Q: What surface does this nanobody cover on its target, a cysteine-rich CPCC domain-containing protein from a Magnetococcales bacterium?
Target: MQATNNDKPRTHCLVCGFDFGQEVIREDDCPCCGFFMGYFWEDAGLEHIRIGRLHWIEKQKARWDSPAMQPAEWSVDKAWAQVRANVPKKFQ
Starting nanobody: QVQLVESGGGLVQPGGRLRLSCAASGFTSSYVIVQWYRQSPGTERELVAAILLADGITDYGDSVKGRFTISRDNAKTTVYLEMNSLKPEDTATYYCSAWENRRYYWGRGTQVTVSS

Structure prediction before any mutation:
Amino acid sequence: MQATNNDKPRTHCLVCGFDFGQEVIREDDCPCCGFFMGYFWEDAGLEHIRIGRLHWIEKQKARWDSPAMQPAEWSVDKAWAQVRANVPKKFQ
Amino acid sequence: QVQLVESGGGLVQPGGRLRLSCAASGFTSSYVIVQWYRQSPGTERELVAAILLADGITDYGDSVKGRFTISRDNAKTTVYLEMNSLKPEDTATYYCSAWENRRYYWGRGTQVTVSS
């Protein structure tokens, strides 16, 4: 007998939309925006997601927290495109 | 260590204006979000406004957008909430809160009552 789970595993960062390629775990830091993933399970408000996103894009110019993983043709426009494509609208 | 002290609450008539202050000190990092939450008896806490101290980036709860403004002084030791066009529904205890190093810190709260 197999239990049915209605919850989808989350595989993307809620701040920037980075695809971890697997289920996000509580201890992850996003290599793209640097945001702590455990934040969403415990205390993060929507305002923290939005403020963190704007800080990352506007003040840090969308620079990756892990520079070695940053795509060669990366830009602020591509960062916004990633957000729009991968972050659920209620967290945008 | 981190200290948050609210002031400026009181009784005000509908349509009125009030300014809350939060004296905020004791932070050890440059990434600090200070926010105002409010709570009426029997309800959950509701975000009012938030500001990233260093950069001045803000966010607002839907119920107060366009009426309330969060700001900070030049020294970044006081955070303000300017409340305009106040409604009876804004009656609540208002809490100053801060987020630093993956922790929340809370003030004691200040009462705002909007009533004829």

A: Mainly a helical face running from target E47 to K59, with nonpolar I51 and L54 among histidines and charged residues. Beside it lie the target's F36, Y39 and D43. All three CDR loops and some framework residues make contact. Numbering is sequential along each chain, without an antibody scheme. The structures, and every verdict on how a substitution affects binding, are computed rather than measured.

Q: Tell me whether R102W leaves the nanobody binding better or worse than the starting design.

A: Far worse, by prediction. R102 in CDR3 rests against target F36, and with tryptophan there no reliable pose emerges. A rigid double ring may not fit where a flexible chain does.

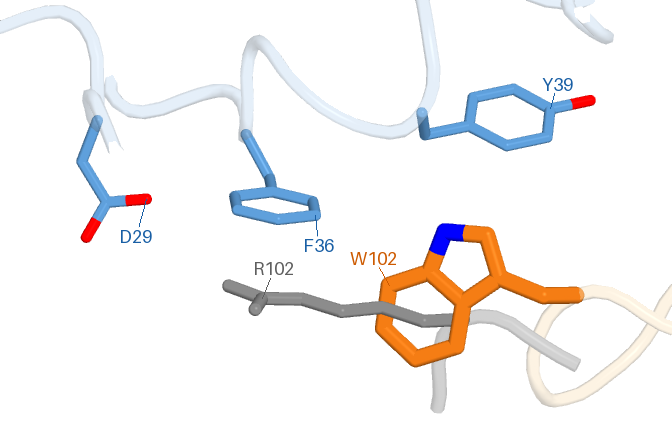
R102W near target D29, F36 and Y39, with the old side chain gray, the new one orange and target residues blue. The close-ups each come from a single predicted structure, whose polar contacts are dashed; some don't hold up in repeat predictions, and the text doesn't count them.

Q: If D55S+Y104D went in, would the complex be more or less stable?

A: Much less stable in the model, with no dependable placement. In CDR2, D55 hydrogen-bonds to target H55 and touches K59. In CDR3, Y104 lies against target H48 and D43, bonding to the latter's backbone. An aspartate there could repel D43, but either substitution might be responsible.

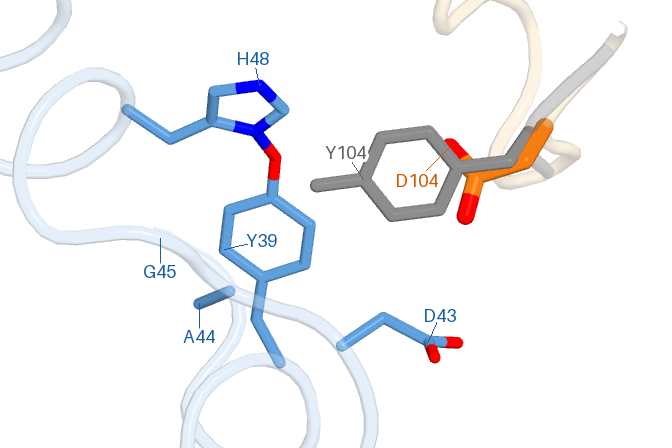
Y104D overlaid on the earlier pose, near target Y39, D43, A44 and H48.

Q: Is the effect of L52T on affinity positive, negative or null?

A: Strongly negative, as computed. L52 in CDR2 covers target I51 and H55, whereas the mutant finds no convincing pose. Shorter and more polar, threonine probably leaves that patch poorly covered.

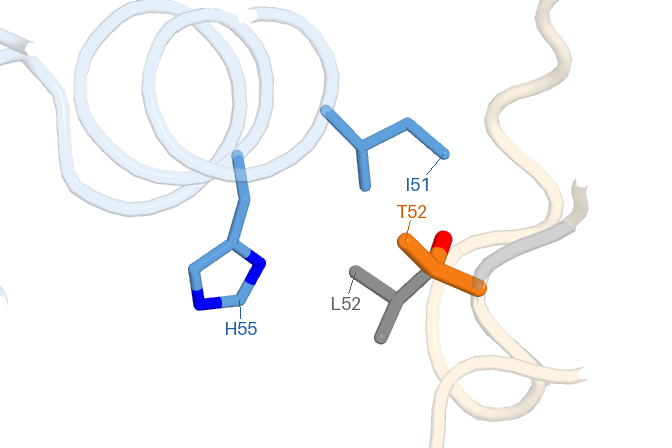
L52T overlaid on the earlier pose, beside target I51 and H55.

Q: After Y31W+A54Q, how well does the nanobody bind?

A: Probably better than before, the prediction says. In CDR1, Y31 leans only on target H55, while W31 also reaches F35 and G52. In CDR2, A54 has no steady contact and Q54 just grazes target H55. The broader ring is the likelier contributor, though the two are not separated. This becomes the working design.

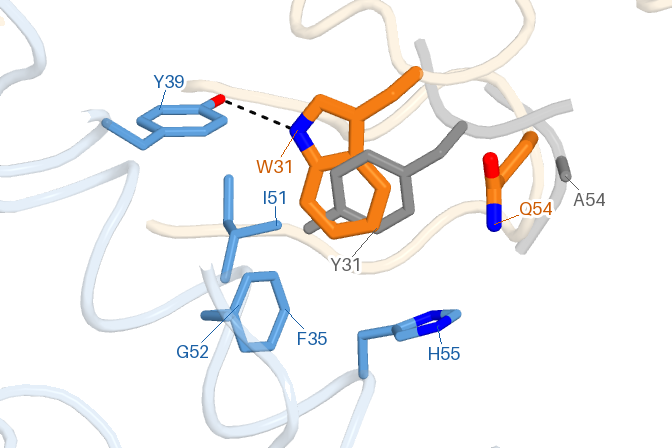
Y31W+A54Q with target F35, Y39, I51, G52 and H55.

Q: Which direction does binding move with L52F+T58I?

A: Sharply downward in the prediction, leaving the pose uncertain. Phenylalanine may crowd target I51 and H55, where the binder's L52 sits. Its CDR2 neighbor T58 only brushes target I51 and L54, but that substitution could contribute too.

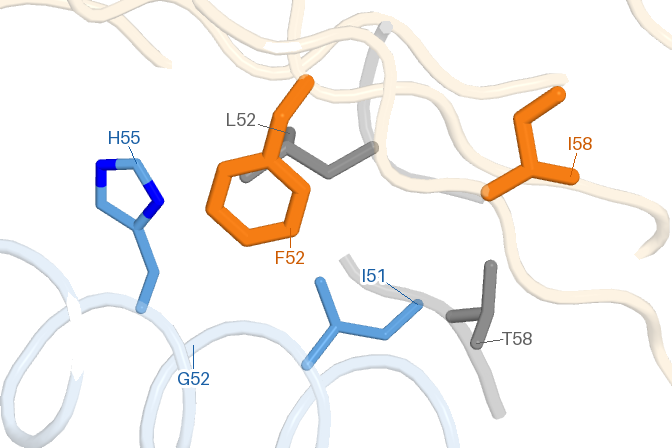
L52F+T58I with target I51, G52 and H55.

Q: Does D55T+D59P leave binding better or worse than the working design?

A: Far worse, as modelled, and no trustworthy complex forms. The binder's D59 makes a salt bridge with target R50 and touches E47 and I51. Proline removes that charge and constrains the CDR2 backbone, while D55T alters the partner of target H55. Their effects cannot be told apart.

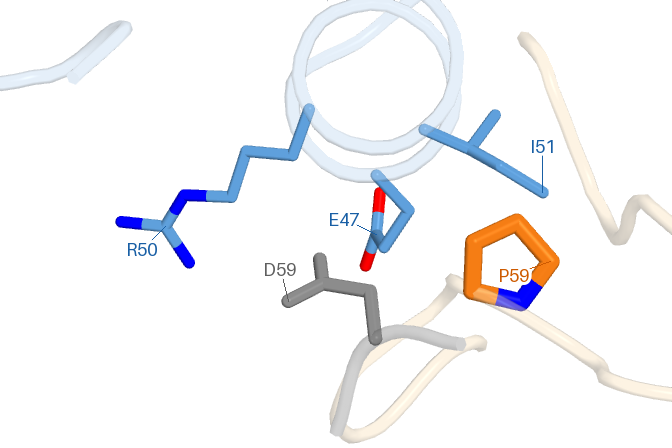
D59P near target E47, R50 and I51.

Q: Would R102G make the complex more or less stable?

A: More stable, by prediction. The arginine's contact with target F36 goes, and glycine hardly touches target Y39, so added contact does not explain it. Given the tryptophan result, CDR3 may benefit from less bulk or more backbone freedom here. G102 joins the working design.

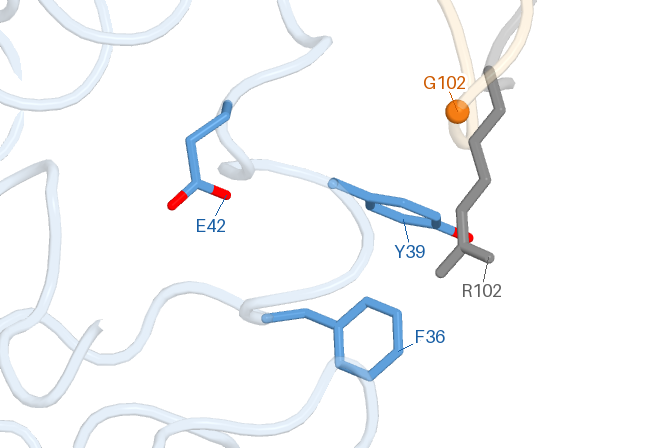
R102G near target F36, Y39 and E42.

Q: What is the effect of Y104L on affinity?

A: Strongly negative in the model. The binder's Y104 now rests on target H48, which leucine scarcely reaches. Binder W99 picks up target A44, but that apparently cannot make up for the lost ring contact.

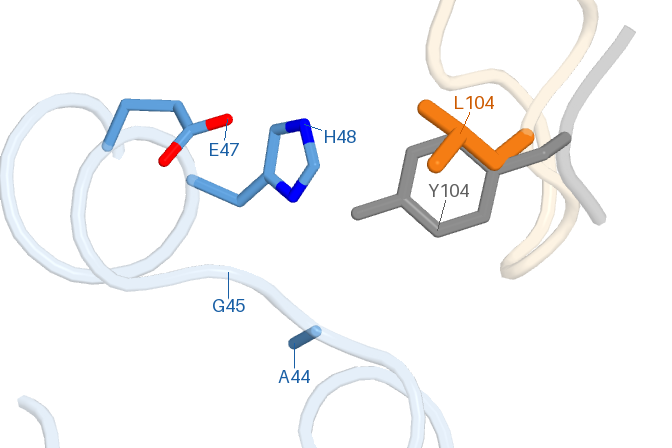
Y104L near target A44, G45, E47 and H48.

Q: How well does the nanobody bind after I51R+W99T?

A: Much less well, the prediction suggests. In CDR3, W99 spans target Y39 and H48, and threonine keeps only H48. The binder's I51 in CDR2 just skims the target's I51, and arginine makes no lasting contact. Binder Y37, A50 and I57 gain packing, but Q35 and Y104 lose their hold on target H48, and binder D59 leaves target E47. Either substitution could drive this rearrangement.

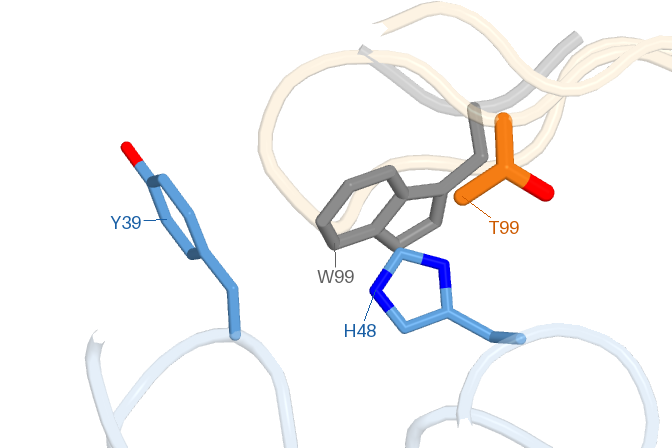
W99T beside target Y39 and H48.

Q: Which way does binding go with I33N+G102R?

A: Steeply downward, as computed, with no reliable pose. I33 in CDR1 sits against target H48 and I51, a snug spot that probably suits polar asparagine poorly. The mutant also undoes the favorable R102G, so I33N cannot take all the blame.

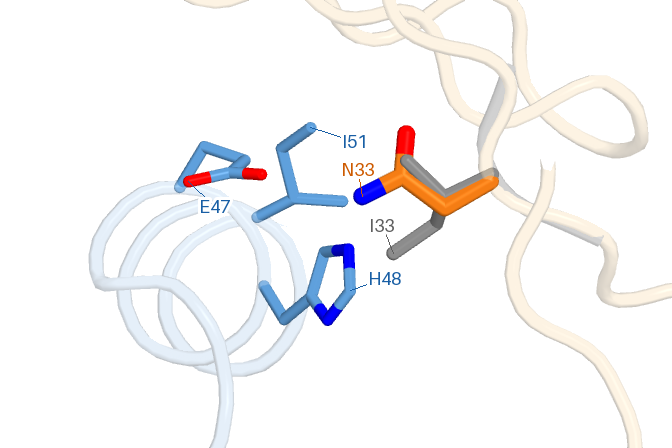
I33N overlaid on the earlier pose, near target E47, H48 and I51.

Q: Tell me whether W99F improves or worsens binding.

A: It is predicted to worsen it. Phenylalanine keeps the tryptophan's contact with target H48 but loses Y39. In these surroundings, the smaller ring seems unable to span both.

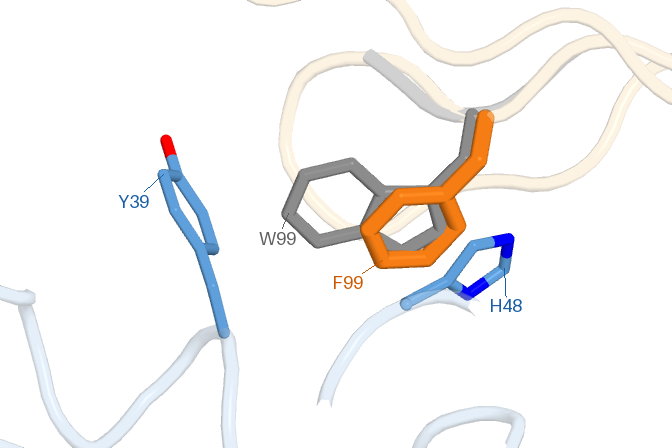
W99F beside target Y39 and H48.

Q: With I51P+D55Y, would the complex be more or less stable?

A: Far less stable in the model, without a credible placement. The binder's I51 has little target contact, but proline could distort the strand entering CDR2. Tyrosine also puts a bulky neutral ring where binder D55 meets target H55 and K59. Both are plausible causes.

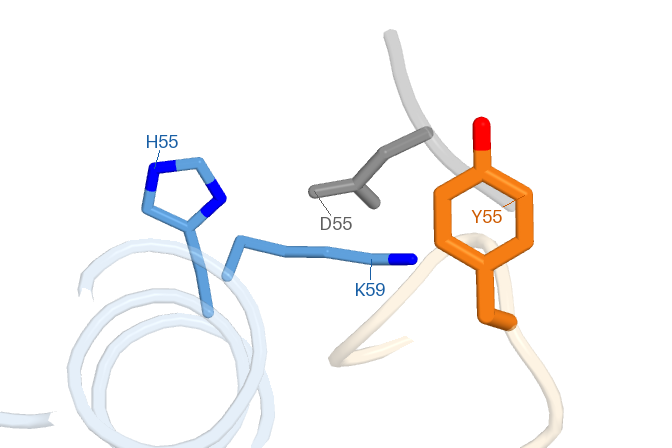
D55Y overlaid on the earlier pose, near target H55 and K59.

Q: Is W31L positive, negative or null for affinity?

A: Strongly negative, by prediction. In the working design, W31 touches target F35, F40, G52 and H55, and with leucine the pose becomes doubtful. This lone substitution suggests that the patch needs a broad, flat side chain, and that hydrophobicity is not enough.

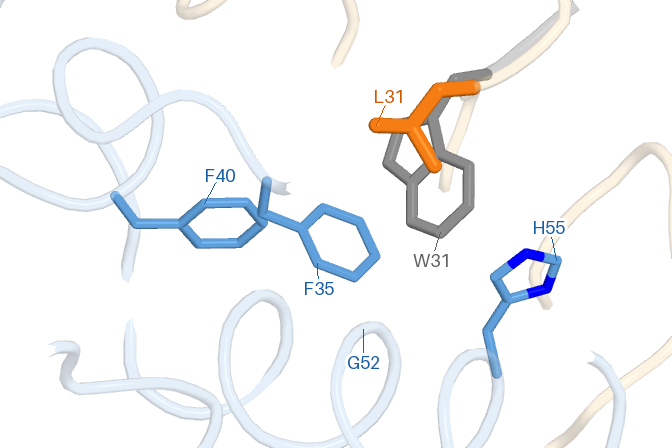
W31L with target F35, F40, G52 and H55.

Q: After D55I+Y104F, how does it bind?

A: Probably far less well, since the model finds no dependable complex. Isoleucine cannot make the side-chain hydrogen bond from binder D55 to target H55. Phenylalanine keeps a ring that could meet target H48 and looks milder, but it is not tested alone.

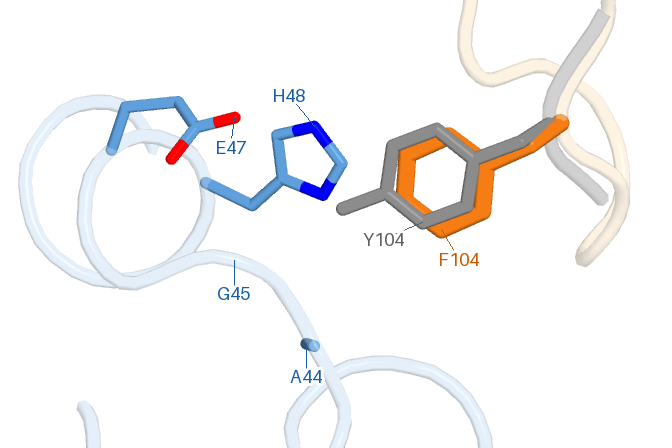
Y104F overlaid on the earlier pose, near target A44, G45, E47 and H48.

Q: Where does binding move with W31F+Y104H?

A: Far downward in the prediction, with the placement unresolved. Both rings shrink, one at the target's F35, F40, G52 and H55, the other at its H48. Being aromatic apparently does not suffice for at least one of these positions.

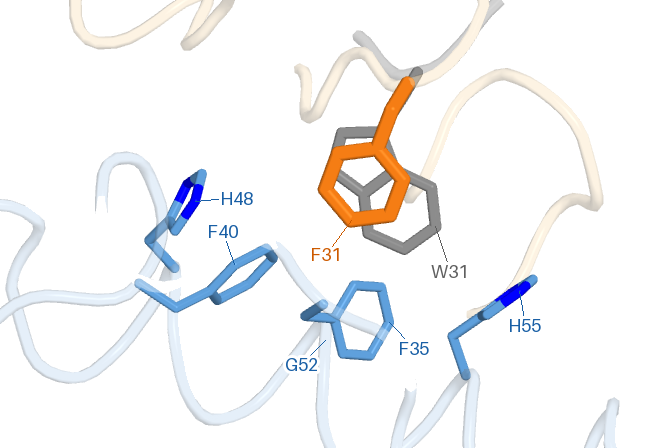
W31F with target F35, F40, H48, G52 and H55.

Q: Does L52F+D55T leave binding better or worse?

A: Far worse, as computed, and no convincing pose appears. Binder L52 and D55 both meet target H55, so this disturbs its packing and its hydrogen bond together. Each substitution has appeared before only in another pair, so neither is isolated.

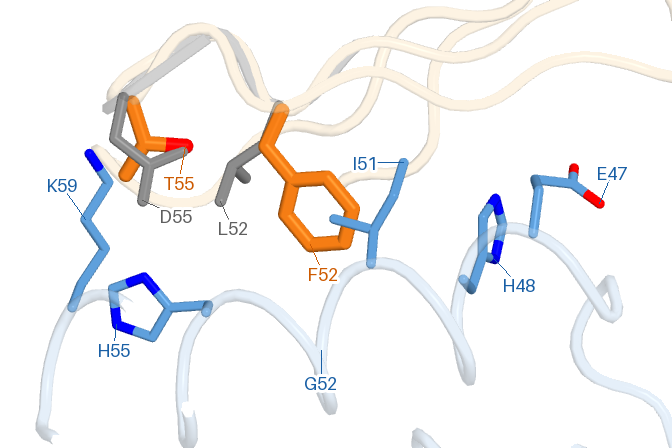
L52F+D55T overlaid on the earlier pose, near target H48, I51, H55 and K59.

Q: If W99F+Y104L went in, would the complex be more or less stable?

A: More stable, by prediction, although each alone is unfavorable in the same design. Binder F99 now touches target D43 and A44 as well as the tryptophan's partners, Y39 and H48. L104 gives up the tyrosine's contact with target H48 for packing and a backbone hydrogen bond with D43. Binder W31 loses target F40 but packs against and hydrogen-bonds to Y39, and binder Q35 adds packing with target H48. Shrinking both side chains may let CDR3 settle differently. The working design takes both.

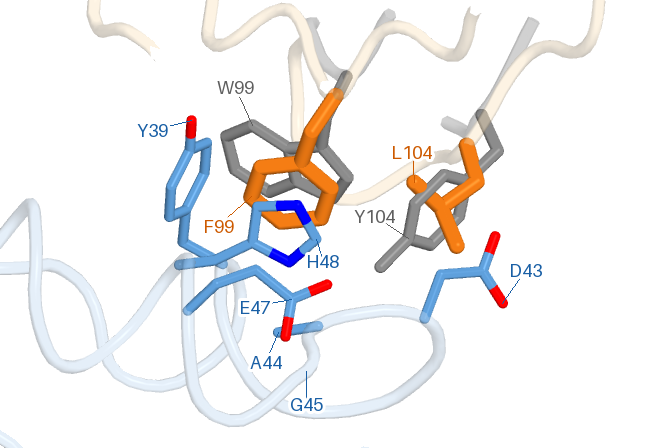
W99F+Y104L with target Y39, D43, A44, G45, E47 and H48.

Q: What does F99Y do to affinity?

A: The predicted effect is negative. Tyrosine keeps the contacts with target Y39, D43, A44 and H48 and adds a hydrogen bond to the Y39 backbone. The contacts do not explain the drop; perhaps burying the hydroxyl costs more than the bond returns. F99 stays.

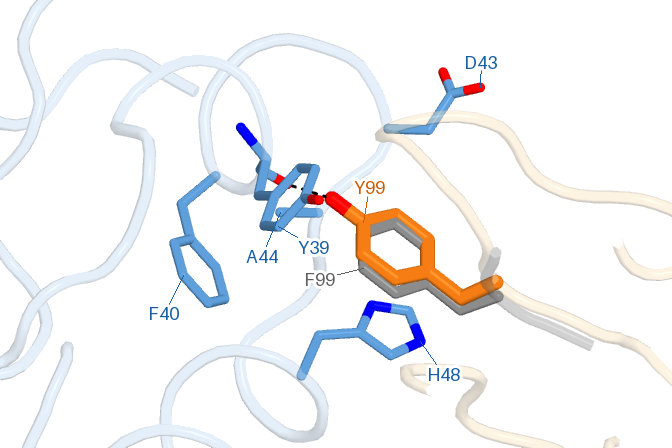
F99Y with target Y39, F40, D43, A44 and H48.

Q: Which design comes out best overall?

A: The one carrying Y31W+A54Q+W99F+R102G+Y104L. It is predicted to bind far better than the starting nanobody, with a confidently modelled interface.
Final nanobody: QVQLVESGGGLVQPGGRLRLSCAASGFTSSWVIVQWYRQSPGTERELVAAILLQDGITDYGDSVKGRFTISRDNAKTTVYLEMNSLKPEDTATYYCSAFENGRLYWGRGTQVTVSS

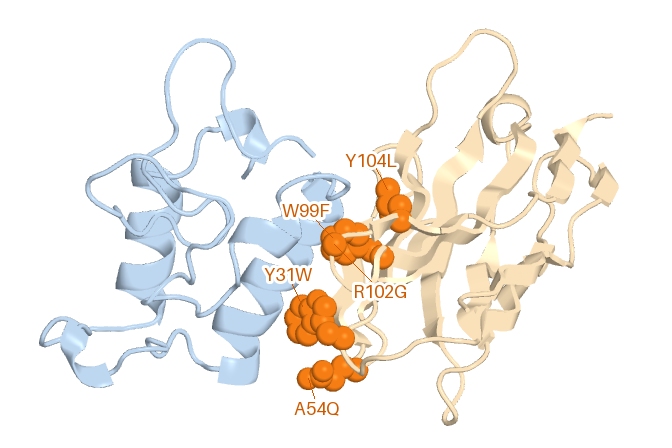
The whole final complex, with the target pale blue, the binder pale orange and side chains that differ from the start as orange spheres.

Q: What does this target want from a binder?

A: The predictions favor a broad ring at binder position 31, where tryptophan covers target F35, Y39, G52 and H55. They favor aliphatic side chains over target I51, supplied by binder I33, L52 and I57, though I57 is never varied.

Polar partners surround that core. Binder Q35 bonds to target H48, framework Y37 to target E47, and binder D55 to target H55. Binder D59 and R103 form salt bridges with target R50 and E42, respectively. None is tested alone, but every mutant replacing D55 fares much worse in the model.

In CDR3, the predictions favor glycine at 102, and F99 together with L104 against the target's Y39, D43, A44 and H48. They argue against leucine at 31, threonine at 52, tryptophan at 102, tyrosine at 99, and adopting either F99 or L104 without the other.